User: An arginine sits in a loop of ribosome-binding factor A from Planctomycetota, within a site rich in charged residues. What does an antibody Fv need to bind there?

Target: MSSRRLLKAAEAIREVVANAIVTEVRDPRVRDVTVIGVEVSPDMREAKVKVSVMGDETQKNLSLRGLQNSAGFLQSKIANRMDTRYTPKLRFEVDRGQENAMTVSEILARIQQEKEGATDDRDQNDSGEDATPHSND

Starting Fv: VH: EVQLVQSGAEVKKPGESLKISCKGSGYDIINSAIGWVRQMPGKGLEWMGLIYLVSSDTEYSPSFQGQVTISADKSITTAYLQWSSLKASDTAMYYCARENYDDPNTIDSWGQGTLVTVSS VL: DIVMTQTPLSSPVTLGQPASISCRSSQSLYSEIDGNSLSWLQQRPGQPPRLLIYEGTNRFSGVPDRFSGSGAGTDFTLKISRVEAEDVGVYYCMQGKKKPITFGGGTKVEIK

The predicted pose of the binder on its target:
Amino acid sequence: MSSRRLLKAAEAIREVVANAIVTEVRDPRVRDVTVIGVEVSPDMREAKVKVSVMGDETQKNLSLRGLQNSAGFLQSKIANRMDTRYTPKLRFEVDRGQENAMTVSEILARIQQEKEGATDDRDQNDSGEDATPHSND
Amino acid sequence: EVQLVQSGAEVKKPGESLKISCKGSGYDIINSAIGWVRQMPGKGLEWMGLIYLVSSDTEYSPSFQGQVTISADKSITTAYLQWSSLKASDTAMYYCARENYDDPNTIDSWGQGTLVTVSS
Amino acid sequence: DIVMTQTPLSSPVTLGQPASISCRSSQSLYSEIDGNSLSWLQQRPGQPPRLLIYEGTNRFSGVPDRFSGSGAGTDFTLKISRVEAEDVGVYYCMQGKKKPITFGGGTKVEIK
């Protein structure tokens, strides 16, 4: 269980980062980013900031790099807000839980594409040339 | 119950090295650091620095940075304070103290102290 | 560094009478995360310090209720409502708001 102190720190960090991403971060790679949650280490030295990024893997990676490039700025905003002995260092990561759920529309589109490409699948899989590696006897 | 047991008193000469220990028990290392506090004879308390038990990261007071080394062996929950070359001015009582990051968020337990005497 | 100033330096007290110790910090010890990061310690003769009060006002486990803390921000007070013989010693305030941790200069409580 996280302590009350760690929960307060996590919420303060979440509020500052979420607001700064919308209003102050200028890196163009940071777009369509939502802060999902923050976990602070028990010793208050690290904070893991989970974000959701709309877009494909390319956009997710760009946004992550942009957030990392903005870390010094975000770090200073958090230090001012928390005003504690030690300010946790920020680490950003993309949350995959929200994006692991495909919509029915996306699933159906994928199935339809697979039907249209069925010949490609057969070319690769009919190499049943050797379930047995090498036998002479 | 939190307990911090320090190594015994030391009598040393200037220039000698020294490593004193503080063995802890009864607390969750996840939420803890072990700090060191100096008390010169007849004087008040001075925080020297700490080591975070989970990460092994250290922090030093600017007054003690480069003067001492703080380390730990978390497999036996023991912290150390070390001098490479003692000076007569290092004569003091040295306390280890558990810094609690949870509730209460403060130094909440102290070792019995280790008297270090450095004289020619 | 946050400077902690304690007054008085010495507090001789008649047994059973109250004692009051003041601690002032050079900057506020308050944060929304930790509250007032001010602790009071007692050091009896020949013994290590022990925690009495944390977060300005909270009594640590096992500390008698004759000890109370008050104050906020930069001004804090430790009171002993009825001083007993076992309360003889030196009392320190300690701030945990910023590195390095710093202590007041101490107040010696003694029976007169």
């Amino acid at each position: 269980m996280s302590s009350r102190r760690l929960l307060k720190a996590a919420e303060a960090i979440r509020e500052v980062v979420a607001n700064a991403i919308v209003t102050e971060v200028r890196d163009p790679r940071v777009r369509d980013v939502t802060v999902i949650g923050v976990e602070v280490s028990p010793d208050m030295r690290e904070a893991k900031v989970k974000v959701s990024v709309m877009g494909d893997e390319t956009q997710k990676n760009l946004s992550l790099r942009g957030l990392q490039n903005s870390a010094g700025f975000l770090q200073s905003k958090i230090a001012n807000r928390m005003d504690t002995r030690y300010t946790p260092k920020l680490r950003f990561e993309v949350d995959r839980g929200q994006e692991n759920a495909m919509t029915v529309s996306e699933i159906l589109a994928r199935i339809q594409q697979e039907k249209e490409g069925a010949t490609d699948d057969r070319d690769q899989n009919d190499s049943g040339e050797d379930a047995t590696p090498h036998s002479n006897d | 119950e939190v307990q911090l047991v320090q190594s015994g008193a030391e009598v040393k000469k200037p220039g000698e090295s020294l490593k004193i220990s503080c063995k802890g028990s009864g607390y969750d290392i996840i939420n803890s650091a072990i700090g060191w506090v100096r008390q010169m004879p007849g004087k008040g308390l001075e925080w020297m620095g700490l080591i975070y038990l989970v990460s092994s990261d250290t922090e030093y007071s600017p007054s003690f940075q480069g003067q001492v080394t703080i380390s730990a062996d978390k497999s036996i929950t023991t912290a150390y304070l070390q001098w490479s070359s003692l000076k007569a001015s290092d004569t003091a009582m040295y306390y280890c103290a558990r810094e609690n990051y949870d509730d209460p968020n403060t130094i909440d337990s102290w070792g019995q102290g280790t008297l270090v005497t450095v004289s020619s | 560094d946050i400077v902690m100033t304690q007054t008085p330096l010495s507090s001789p007290v008649t047994l059973g009478q109250p004692a009051s110790i003041s601690c002032r910090s050079s900057q506020s010890l308050y944060s929304e995360i930790d509250g007032n990061s001010l602790s009071w310690l007692q050091q009896r003769p020949g013994q290590p310090p022990r925690l009495l009060i944390y977060e300005g006002t909270n009594r640590f486990s096992g500390v008698p209720d004759r000890f109370s803390g008050s104050g906020a921000g930069t001004d804090f007070t430790l009171k002993i409502s009825r001083v007993e013989a076992e309360d003889v010693g030196v009392y320190y305030c300690m701030q945990g708001k910023k590195k390095p941790i710093t202590f007041g200069g101490g107040t010696k409580v003694e029976i007169k």

Expert: At the start, that arginine, target R85, meets heavy E99 and light K97, K99 and I101, with each chain numbered sequentially. Every structure and binding change here is a computational prediction, not an experimental observation. Each step is compared with the parent sequence, the best design up to that point.

User: What does light D to Y at position 34 do?

Expert: Computed binding goes down. In CDR-L1, D34 forms a salt bridge with R5 on a target helix, which neutral tyrosine cannot do. That is a likely cause, though the variant's pose is too uncertain to read.

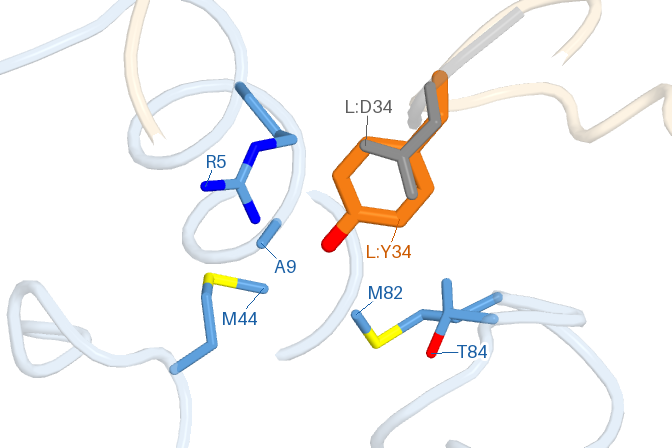
Light D to Y at position 34, with the old side chain gray, the new one orange, and target R5, A9, M44, M82 and T84 blue. Only one of the repeated predictions is pictured each time, with dashes for its possible hydrogen bonds; the text follows the consensus of the predictions, so the two can differ.

User: And heavy Y to S at position 101?

Expert: The prediction stays about level. In CDR-H3, Y101 rests against target D43 while its backbone hydrogen-bonds to target R5. Serine instead bonds backbone to backbone with D43. The backbone of heavy P104 gains a bond to target R85, perhaps offsetting contacts lost by heavy I30 and N105.

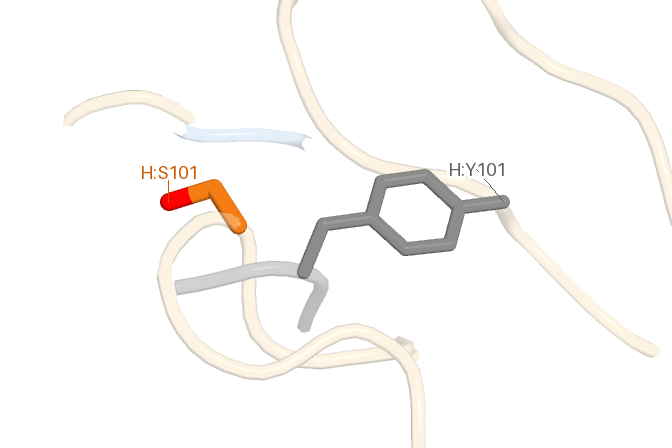
Heavy Y to S at position 101, with the old binder overlaid on the new pose.

User: What about light K to W at position 98?

Expert: It comes out behind in the prediction. This CDR-L3 lysine makes a salt bridge with target D83. The tryptophan variant cannot be placed reliably, so blaming lost charge or added bulk is an inference.

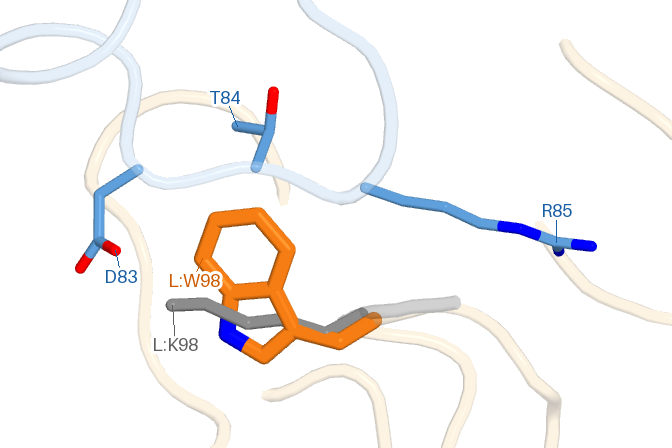
Light K to W at position 98, beside target D83, T84 and R85.

User: Next door, light K to N at position 99?

Expert: Computed binding goes up sharply, and this becomes the parent sequence. Lysine lies against target R85, whereas asparagine hydrogen-bonds to it. Replacing a positive side chain beside arginine with a neutral acceptor probably explains the gain, even though heavy N105 loses its hydrogen bond to target R5.

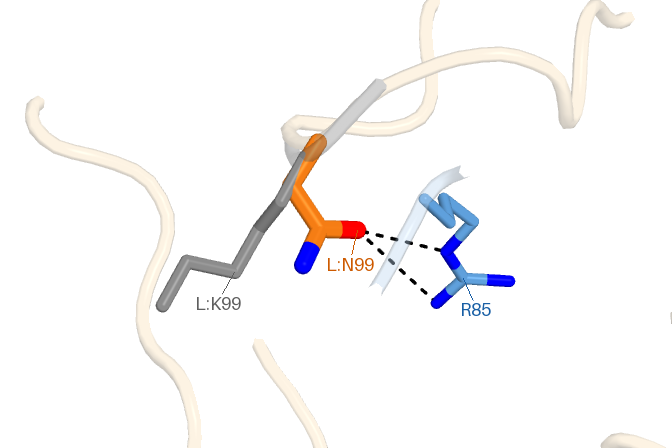
Light K to N at position 99, beside target R85.

User: How does light G to N at position 96 fare?

Expert: It roughly ties in the prediction, so glycine stays. Either residue only grazes target R85 from CDR-L3. New hydrogen bonds elsewhere, from heavy Y52 to target Y86 and light K97 to the target D83 backbone, bring no clear benefit.

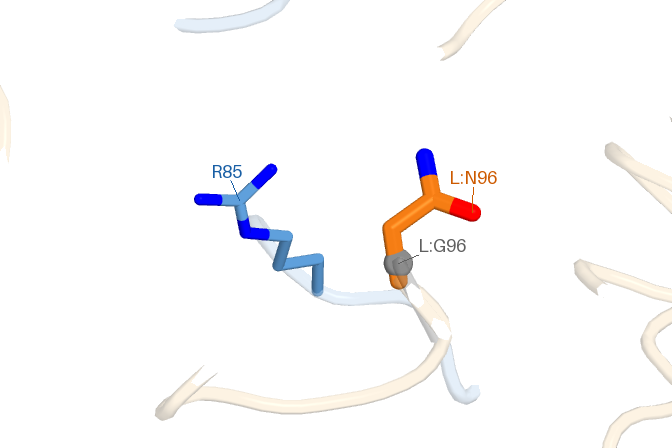
Light G to N at position 96, near target R85.

User: And heavy D to Q at position 102?

Expert: Computed binding hardly moves. The CDR-H3 aspartate skims target M1 and S3, while glutamine leans on target L6 and hydrogen-bonds to S3 and the P42 backbone. The contacts do not explain why this earns nothing.

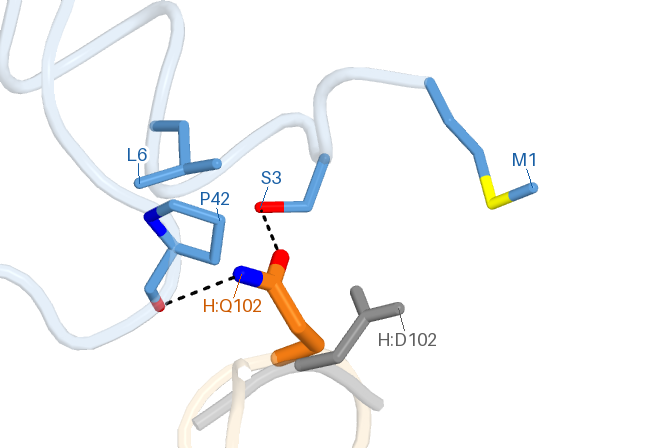
Heavy D to Q at position 102, with target M1, S3, L6 and P42.

User: What happens with light K to D at position 97?

Expert: This swap comes out behind in the prediction. The backbone hydrogen bond from CDR-L3 to target R85 survives, but the salt bridge with target D83 gives way to neighbouring negative charges, which probably repel.

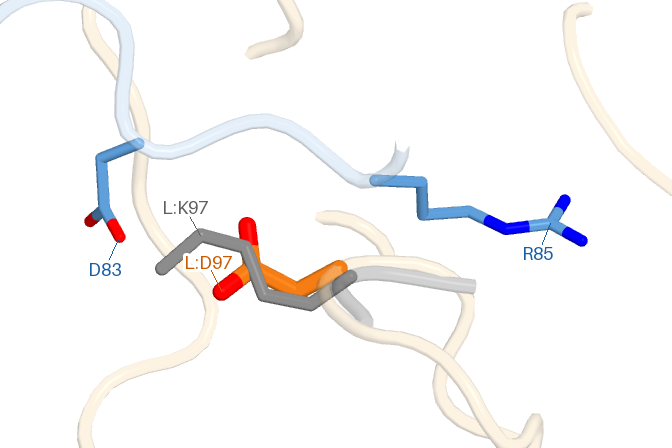
Light K to D at position 97, with target D83 and R85.

User: Light S to N at position 31?

Expert: It comes out ahead in the prediction and joins the parent sequence. Serine in CDR-L1 only brushes target M82, D83 and T84. Asparagine settles against D83 and hydrogen-bonds to its backbone, suggesting that the longer amide spans a gap serine cannot.

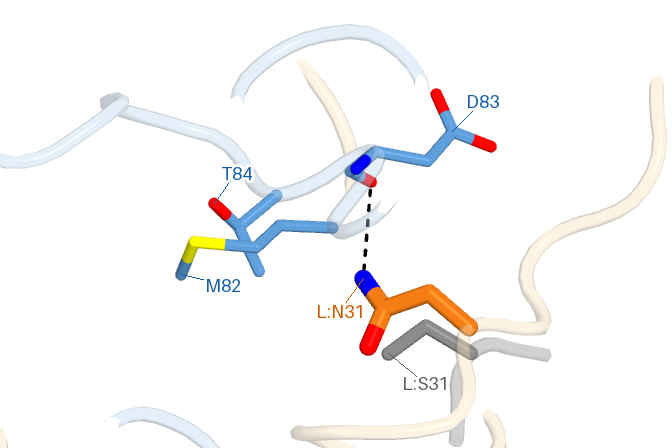
Light S to N at position 31, with target M82, D83 and T84.

User: What of light G to A at position 56?

Expert: Predicted binding is much the same. Neither residue keeps a consistent contact with the target from this CDR-L2 position, so the added methyl presumably has nothing to engage.

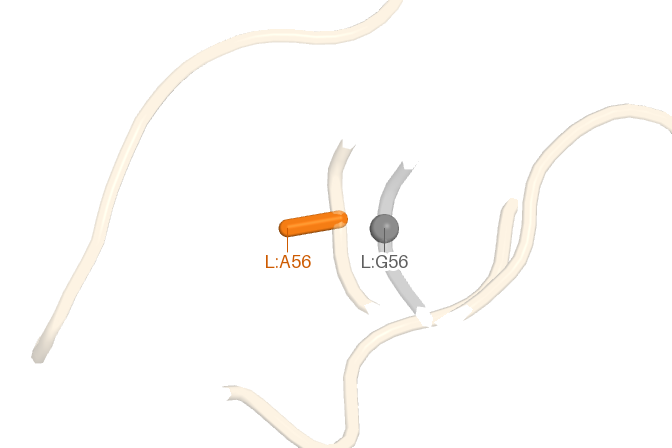
Light G to A at position 56.

User: And heavy I to F at position 30?

Expert: The prediction is about even. Both side chains sit against target P42 from CDR-H1, so this proline seems to accept either hydrophobic shape. Heavy Y101 also picks up contact with target Y86, without evident reward.

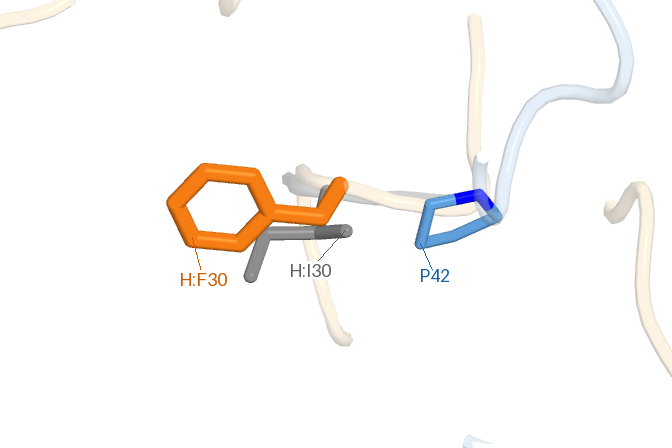
Heavy I to F at position 30, beside target P42.

User: How about heavy Y to R at position 52?

Expert: Computed binding goes up, and the swap is carried forward. Like tyrosine, this CDR-H2 arginine lies against target D43 and R45, but it adds a salt bridge to D43. Heavy E59 and Y101 gain hydrogen bonds to target Y86 and R45 respectively, and Y101 also meets Y86. These gains seem to outweigh the like charge near R45 and a looser fit of light D34 against target R5.

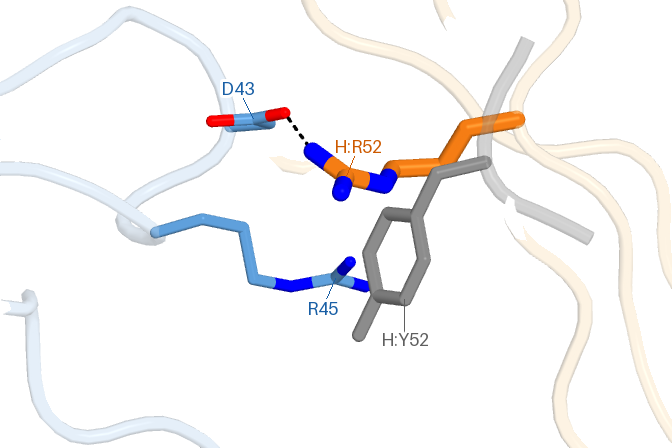
Heavy Y to R at position 52, with target D43 and R45.

User: What does heavy Y to F at position 101 do?

Expert: Little changes in computed binding. Removing the hydroxyl costs the hydrogen bond to target R45, while the contacts with target D43 and Y86 and the backbone bond to R5 remain. As the serine swap also suggests, the tyrosine appears replaceable.

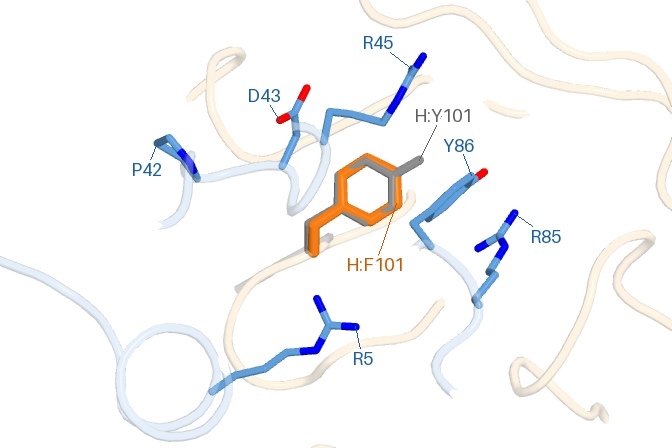
Heavy Y to F at position 101, with target R5, D43, R45 and Y86.

User: And light D to E at position 34?

Expert: This step draws about level in the prediction. Glutamate keeps the salt bridge to target R5 and reaches target T84 and the R85 backbone, while heavy N31 and Y101 lose or trade contacts. Set beside the tyrosine result, this suggests that charge matters more than length.

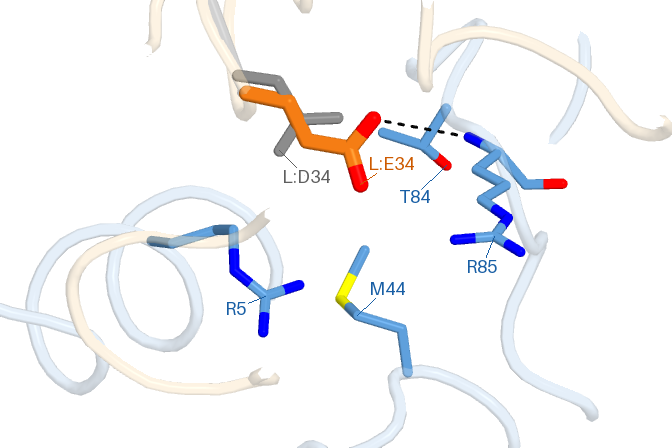
Light D to E at position 34, with target R5, M44, T84 and R85.

User: Heavy N to F at position 31?

Expert: Computed binding holds steady. Either residue touches target P42 from CDR-H1. Heavy Y101 loses its contacts with target R45 and Y86, and heavy D102 its bond to target S3, at no clear net cost.

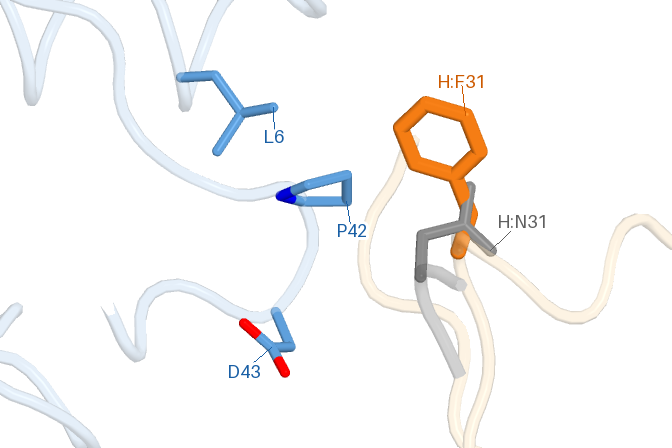
Heavy N to F at position 31, with target L6, P42 and D43.

User: Which design is best overall?

Expert: The one combining light K to N at position 99, light S to N at position 31 and heavy Y to R at position 52. It comes out far ahead of the start in the prediction, with a confidently modelled interface.

Its sequence: VH: EVQLVQSGAEVKKPGESLKISCKGSGYDIINSAIGWVRQMPGKGLEWMGLIRLVSSDTEYSPSFQGQVTISADKSITTAYLQWSSLKASDTAMYYCARENYDDPNTIDSWGQGTLVTVSS VL: DIVMTQTPLSSPVTLGQPASISCRSSQSLYNEIDGNSLSWLQQRPGQPPRLLIYEGTNRFSGVPDRFSGSGAGTDFTLKISRVEAEDVGVYYCMQGKKNPITFGGGTKVEIK

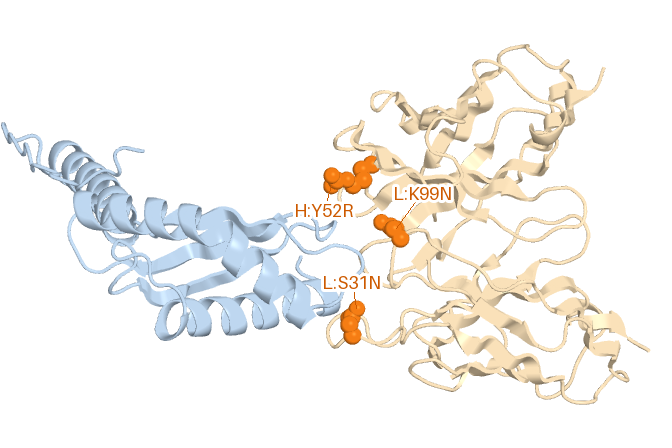
The whole final complex, with the target pale blue, the binder pale orange and the changed side chains as orange spheres.

User: So what does this target want from a binder?

Expert: The predictions favor matched charges: an acid at light 34 for target R5, lysines at light 97 and 98 for target D83, and arginine at heavy 52 for target D43. They also favor neutral amides at light 99 and 31, bonding to target R85 and the D83 backbone.

Though untested by swaps, heavy E59 and E99 and light E32 and E55 pair with target arginines in the model, and light I33 and I101 supply hydrophobic contact.

The predictions argue against a positive charge at light 99, an acid at light 97, and bulky aromatics in place of the charges at light 34 and 98. Aromatic rings at heavy 30 or 31 bring no computed advantage, and extra contacts alone do not assure one.